The target is a DUF1795 domain-containing protein from Pseudomonas.

Target sequence: MARYLTQDLNVDLGDEMPEDTTLNMLQFRERQTTLVIARSALPEHQTLDEAYAFQLDLLHKRLAALTCTDPVTVFIGKDKPVEGREAVLQFTHANKPMYQLQLACQLPGQQRLLVLNYSKHSALSEADIGHWRAIKDSLHFA

Starting binder: QSALERLRDRIRANLPQLIAIMKYMFGDDEDDEDLGFDFDAYESDEDIVEAMAAFYRELAGDDAEQFLTFFLGFAPPAQ

All structures and binding changes here are computed predictions, not laboratory measurements.

The first mutant combines Y24V, F26H and L59R. Binder Y24 packs against target M25, T34, M98 and H121, F26 against target F91 and H93, and L59 against target R62. Carrying these substitutions, the binder is predicted to bind far worse than the starting design, which remains the running best. No reliable complex emerges. Lost aromatic packing, or repulsion from target R62, could be responsible.

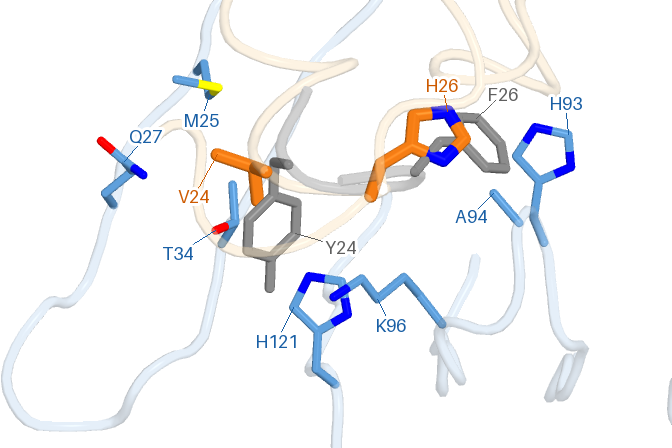
Y24V and F26H near target M25, T34, H93 and H121, with old side chains gray, new ones orange and target residues blue. Throughout, dashed lines are the polar contacts of just the one model drawn; only those that persist from model to model count as bonds in the text.

Next come I21M, Y24W and E65D. I21 rests on target M25 and V36, Y24 hydrogen-bonds to target T34 and S119, and E65 has no stable partner. The predicted binding verdict is neutral, so none is kept. Methionine retains isoleucine's contacts. Tryptophan loses those hydrogen bonds but packs against target S119 and K120, so its larger ring may compensate.

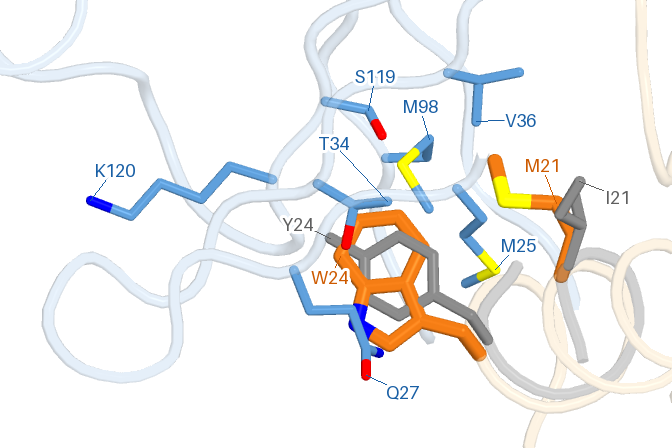
Y24W and I21M beside target M25, T34, V36 and K120.

I21T, A60S and A75V alter the same isoleucine and alanines that graze target L58 and L59. Predicted binding is impaired, and the starting design stays. Threonine leaves target V36 and only brushes M25, suggesting that this hydrophobic patch needs a larger, nonpolar partner.

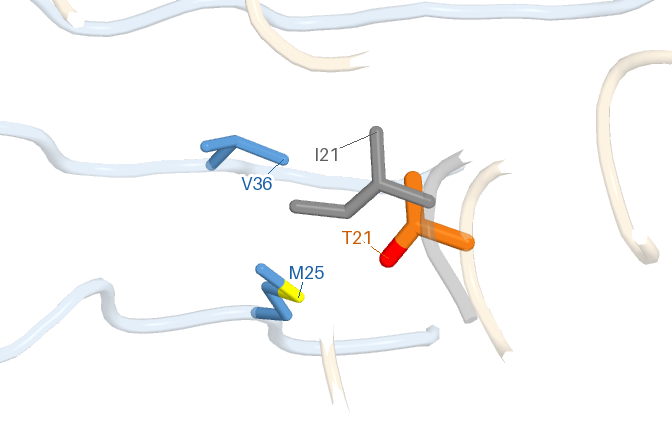
I21T beside target M25 and V36.

In the mutant with A20Y, M25Y and Q79L, the original A20 skims target M25, binder M25 packs on target M98, and Q79 grazes target H93. The modelled interaction suffers, and the mutant is dropped. The tyrosine at 20 hydrogen-bonds to target Q27, and the one at 25 reaches target F91 and Q100. These added contacts do not explain the decline.

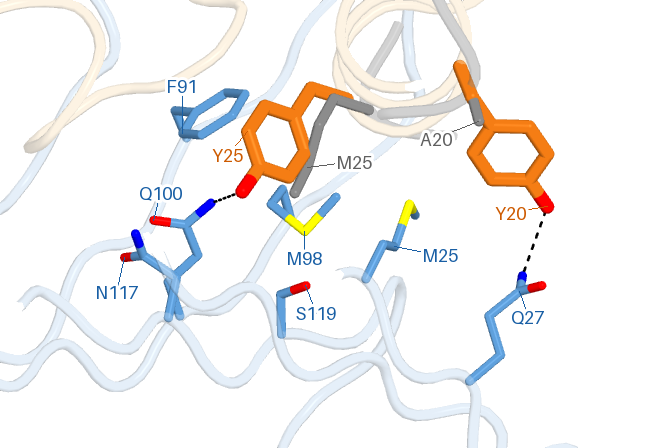
M25Y and A20Y among target M25, Q27, F91 and Q100.

A20R and M25Y revisit those helix 1 positions, joined by L59V, where leucine leans on target R62. The prediction is an improvement, and this becomes the running best. R20 packs on target M25 and hydrogen-bonds to Q27, while Y25 and V59 keep their predecessors' partners. M25Y also appeared in the preceding mutant, so its companions seem to matter, perhaps through arginine's flexible reach and polar tip.

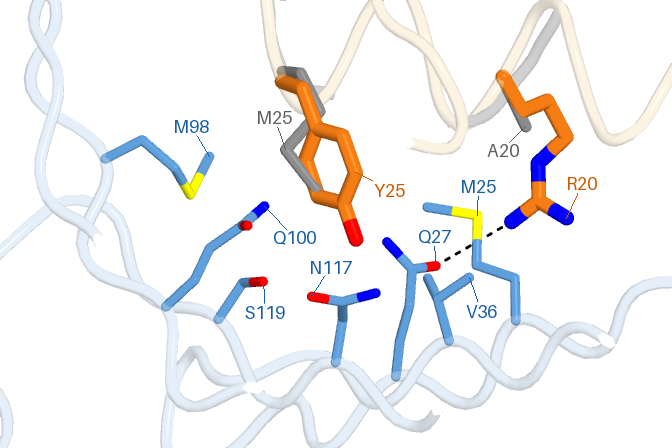
M25Y and A20R among target M25, Q27 and M98.

The next mutant has N14L, Y25Q and Q66V. N14 hydrogen-bonds to the backbone of target T21 and L23, Y25 packs on target M98, and Q66 hydrogen-bonds to target Q46 and Q55. It is predicted to bind far worse than the running best and is discarded. Leucine and valine still pack but cannot supply those hydrogen bonds. A new bond from Q25 to target Q100 apparently fails to compensate.

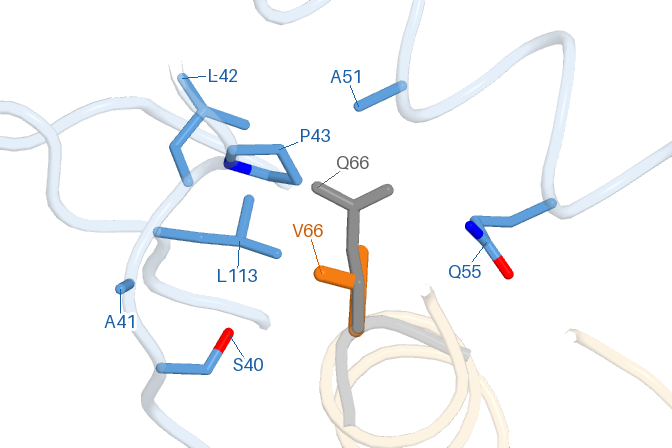
Q66V near target P43, Q55 and L113.

R20S, F26Q and Q66Y replace the partners of target Q27, of L63, F91 and H93, and of Q46 and Q55, respectively. The computed verdict is unfavorable, leaving the running best unchanged. Y66 keeps the bond to target Q46 and adds packing, but loses Q55. S20 no longer reaches target Q27, and Q26 trades its aromatic neighbors for target A94. Any of these losses could contribute.

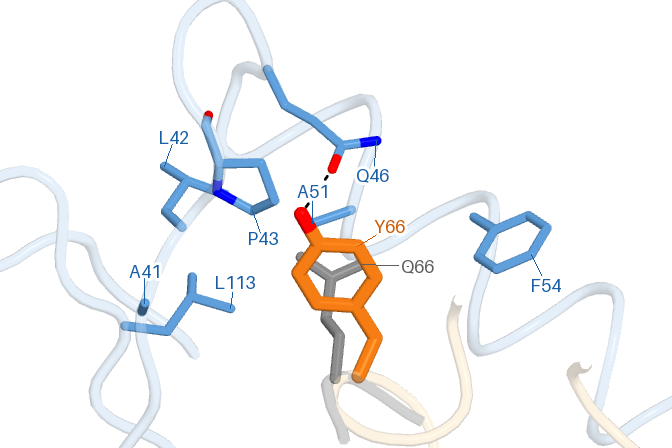
Q66Y near target P43, Q46, F54 and L113.

R10K, Y24W and F26Y follow. R10 hydrogen-bonds to the backbone of target R39, Y24 lies between target T34 and H121, and F26 sits against target F91 and H93. Predicted binding is preserved, and nothing is carried forward. Lysine keeps the backbone bond, and both new rings retain most of the old packing, which probably explains the tolerance.

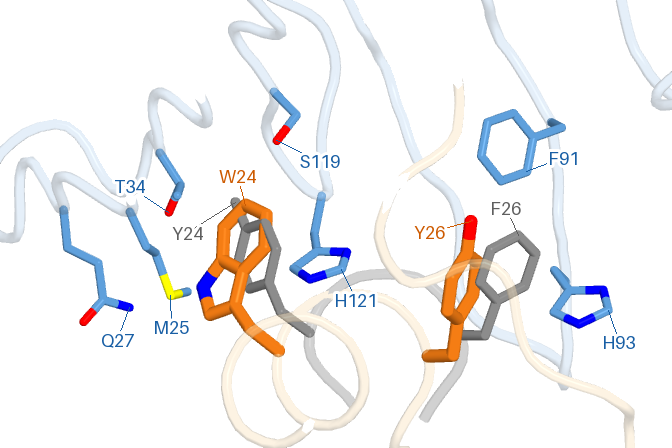
Y24W and F26Y near target T34, F91, H93 and H121.

L18E, Y24I and Y25Q change helix 1, where L18 brushes target L23 and both tyrosines contact target M98. The modelled interaction suffers badly, and the mutant is set aside. As with the Y24V mutant, no dependable binding arrangement appears. This suggests that a short, branched side chain cannot replace the ring at 24, though neither mutant isolates that substitution.

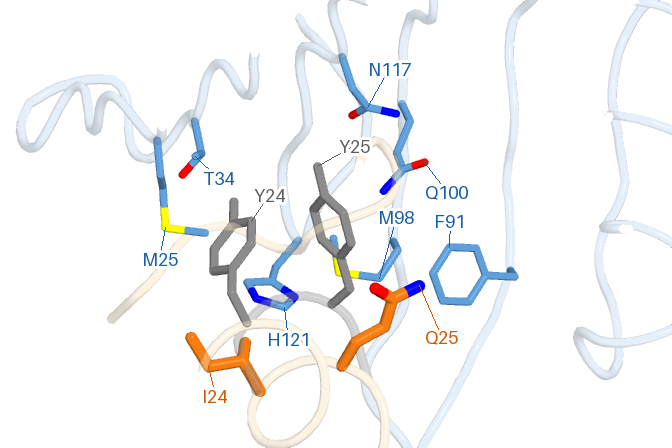
Y24I and Y25Q near target M25, T34, M98 and H121.

Another mutant combines R10N, G27R and F70L. R10 bonds to target R39, G27 skims target K96, and F70 nestles among target A51, Y52, Q55, A104, L113 and V115. The prediction is a large regression, so the running best stands. The binder shifts on the target, N10 has no lasting contact, and L70 loses target Y52 and A104. Both replacements may be too short.

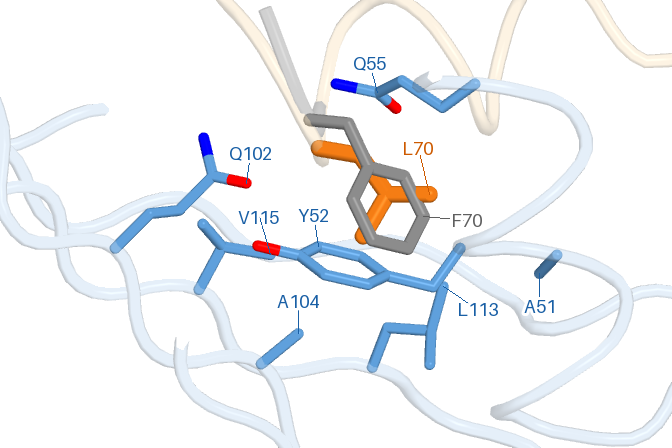
F70L among target Y52, Q55, A104, L113 and V115.

Next are E58D, T69A and L72P. The backbone of E58 bonds to target R62, T69 packs on target A38, R39, S40 and V115 and hydrogen-bonds to S40, and L72 touches target L23. This binder is predicted to bind better and becomes the running best. D58 forms a salt bridge with target R62, while P72 adds target V36 and may stiffen its loop. These gains plausibly outweigh the reduced contact of A69, which packs only on target S40.

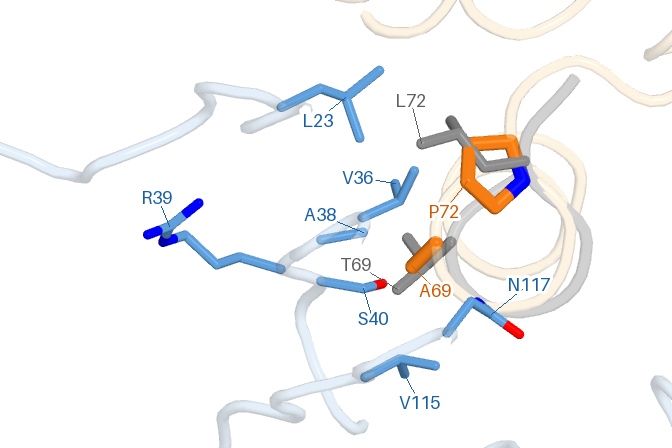
T69A and L72P near target L23, V36, A38 and S40.

N14S, A60M and A69G act on the asparagine bonded to the target's backbone and on alanines beside target L58 and S40. The predicted verdict is unfavorable, and they are not kept. M60 gains packing on target L58, but S14 loses the backbone bonds, G69 makes only glancing contact, and the salt bridge disappears. Serine is probably too short, and glycine may loosen helix 3.

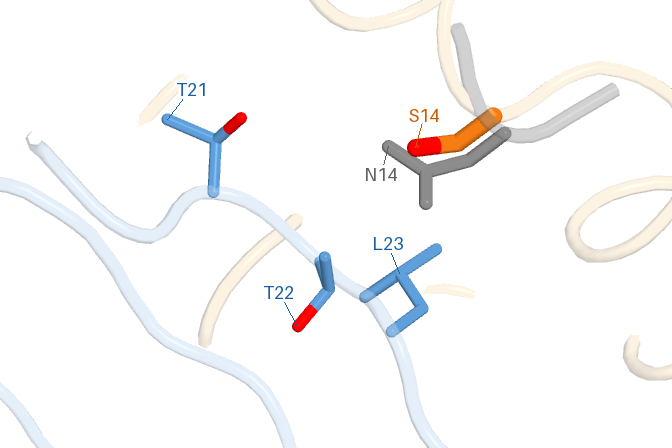
N14S beside target T21, T22 and L23.

N14F, F26Y and A69V replace residues facing target T21 and L23, F91 and H93, and S40, respectively. Modelled binding is impaired, so the running best holds. Y26 keeps its partners and V69 recovers the packing threonine had, but F14 cannot hydrogen-bond to the target's backbone. That loss, shared with leucine and serine, is a likely cause.

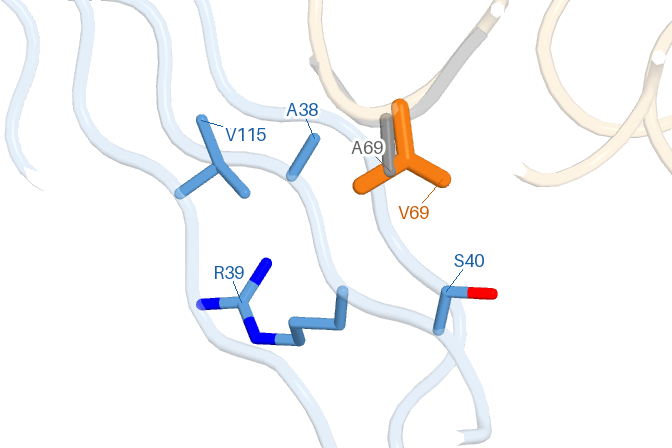
A69V beside target A38, R39, S40 and V115.

R20M, F74S and A78V come next. R20 bonds to target Q27, F74 packs on target L59, R62 and L63, and A78 grazes target H93. The computed interaction suffers, and the mutant is discarded. M20 keeps target M25 but loses the hydrogen bond, while S74 only skims its neighbors. Serine seems too small and polar for this largely hydrophobic surface.

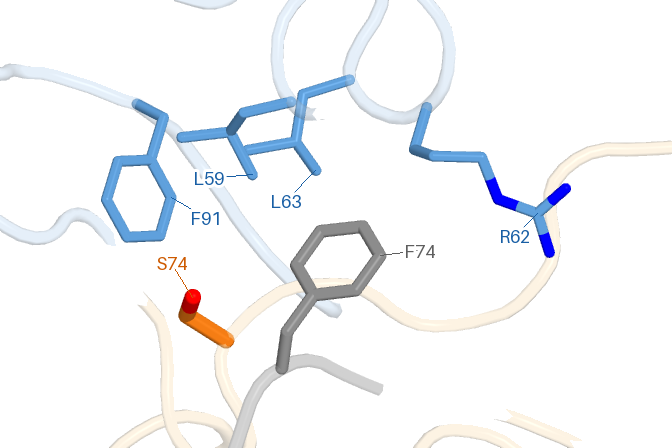
F74S near target L59, R62, L63 and F91.

F26T, F55W and F70M change phenylalanines that contact target F91 and H93, brush target R62, and fill the pocket by target L113, respectively. The prediction is a large regression, and none is retained. T26 loses target F91, W55 gains nothing, and M70 loses target A104, L113 and V115. Like leucine, methionine appears unable to fill the pocket as a ring does.

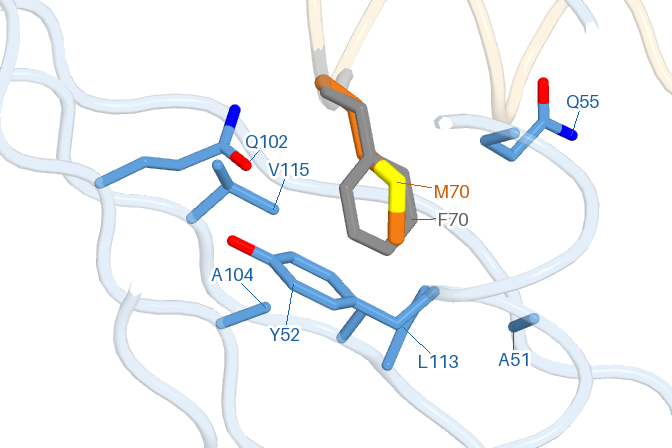
F70M among target Y52, Q55, A104, L113 and V115.

Another mutant brings together L4E, Y24W and F74I. L4 has no stable target contact, Y24 lies between target T34 and H121, and F74 rests on target L59, R62 and L63. It is predicted to bind better and becomes the running best. E4 stays unengaged, W24 adds packing on target S119 and K120, and I74 packs on target L59, F91 and H93. Earlier Y24W mutants were neutral, so isoleucine's hydrophobic fit may contribute, although it is never tested alone.

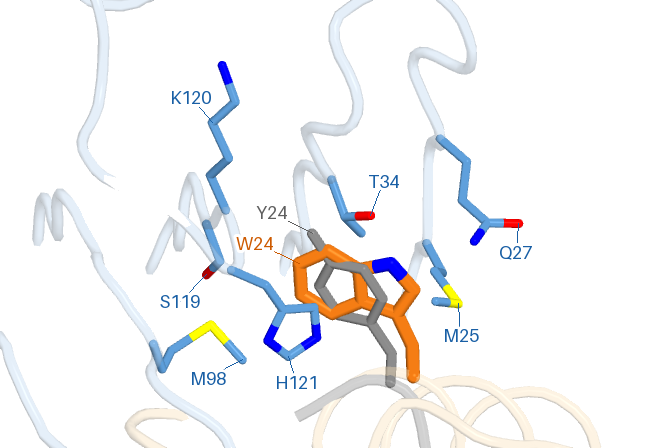
Y24W among target M25, T34, M98, S119, K120 and H121.

This is the best design overall, predicted to bind far better than the start, with a confidently modelled interface. It carries L4E, A20R, Y24W, M25Y, E58D, L59V, T69A, L72P and F74I.

Final binder: QSAEERLRDRIRANLPQLIRIMKWYFGDDEDDEDLGFDFDAYESDEDIVEAMAAFYRDVAGDDAEQFLAFFPGIAPPAQ

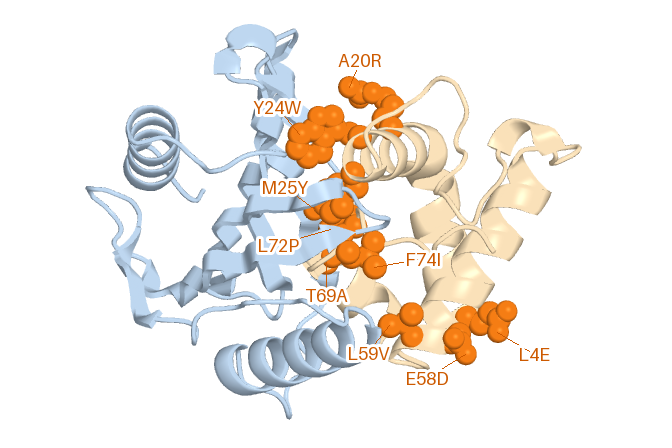
The final complex, with the target pale blue, the binder pale orange and side chains that differ from the start as orange spheres.

Because substitutions always came in groups, preferences at single positions are inferences. The predictions favor aromatic anchors on the binder: tyrosine or tryptophan at 24 against target T34, M98 and H121, phenylalanine or tyrosine at 26 by target H93, and phenylalanine at 70 in the pocket lined by target Y52, A104, L113 and V115. Hydrophobic support comes from isoleucine or methionine at 21, tyrosine at 25, proline at 72 and isoleucine at 74, while alanine suffices at 69.

Around this packing, the predictions favor well-placed polar groups: arginine or lysine at 10 and asparagine at 14 for the target's exposed backbone, arginine at 20 for target Q27, aspartate at 58 for target R62, and glutamine at 66 for target Q46 and Q55. They disfavor removing the anchoring rings, putting small polar residues at 21 or 74, and trading the hydrogen bonds at 14, 20 or 66 for packing alone.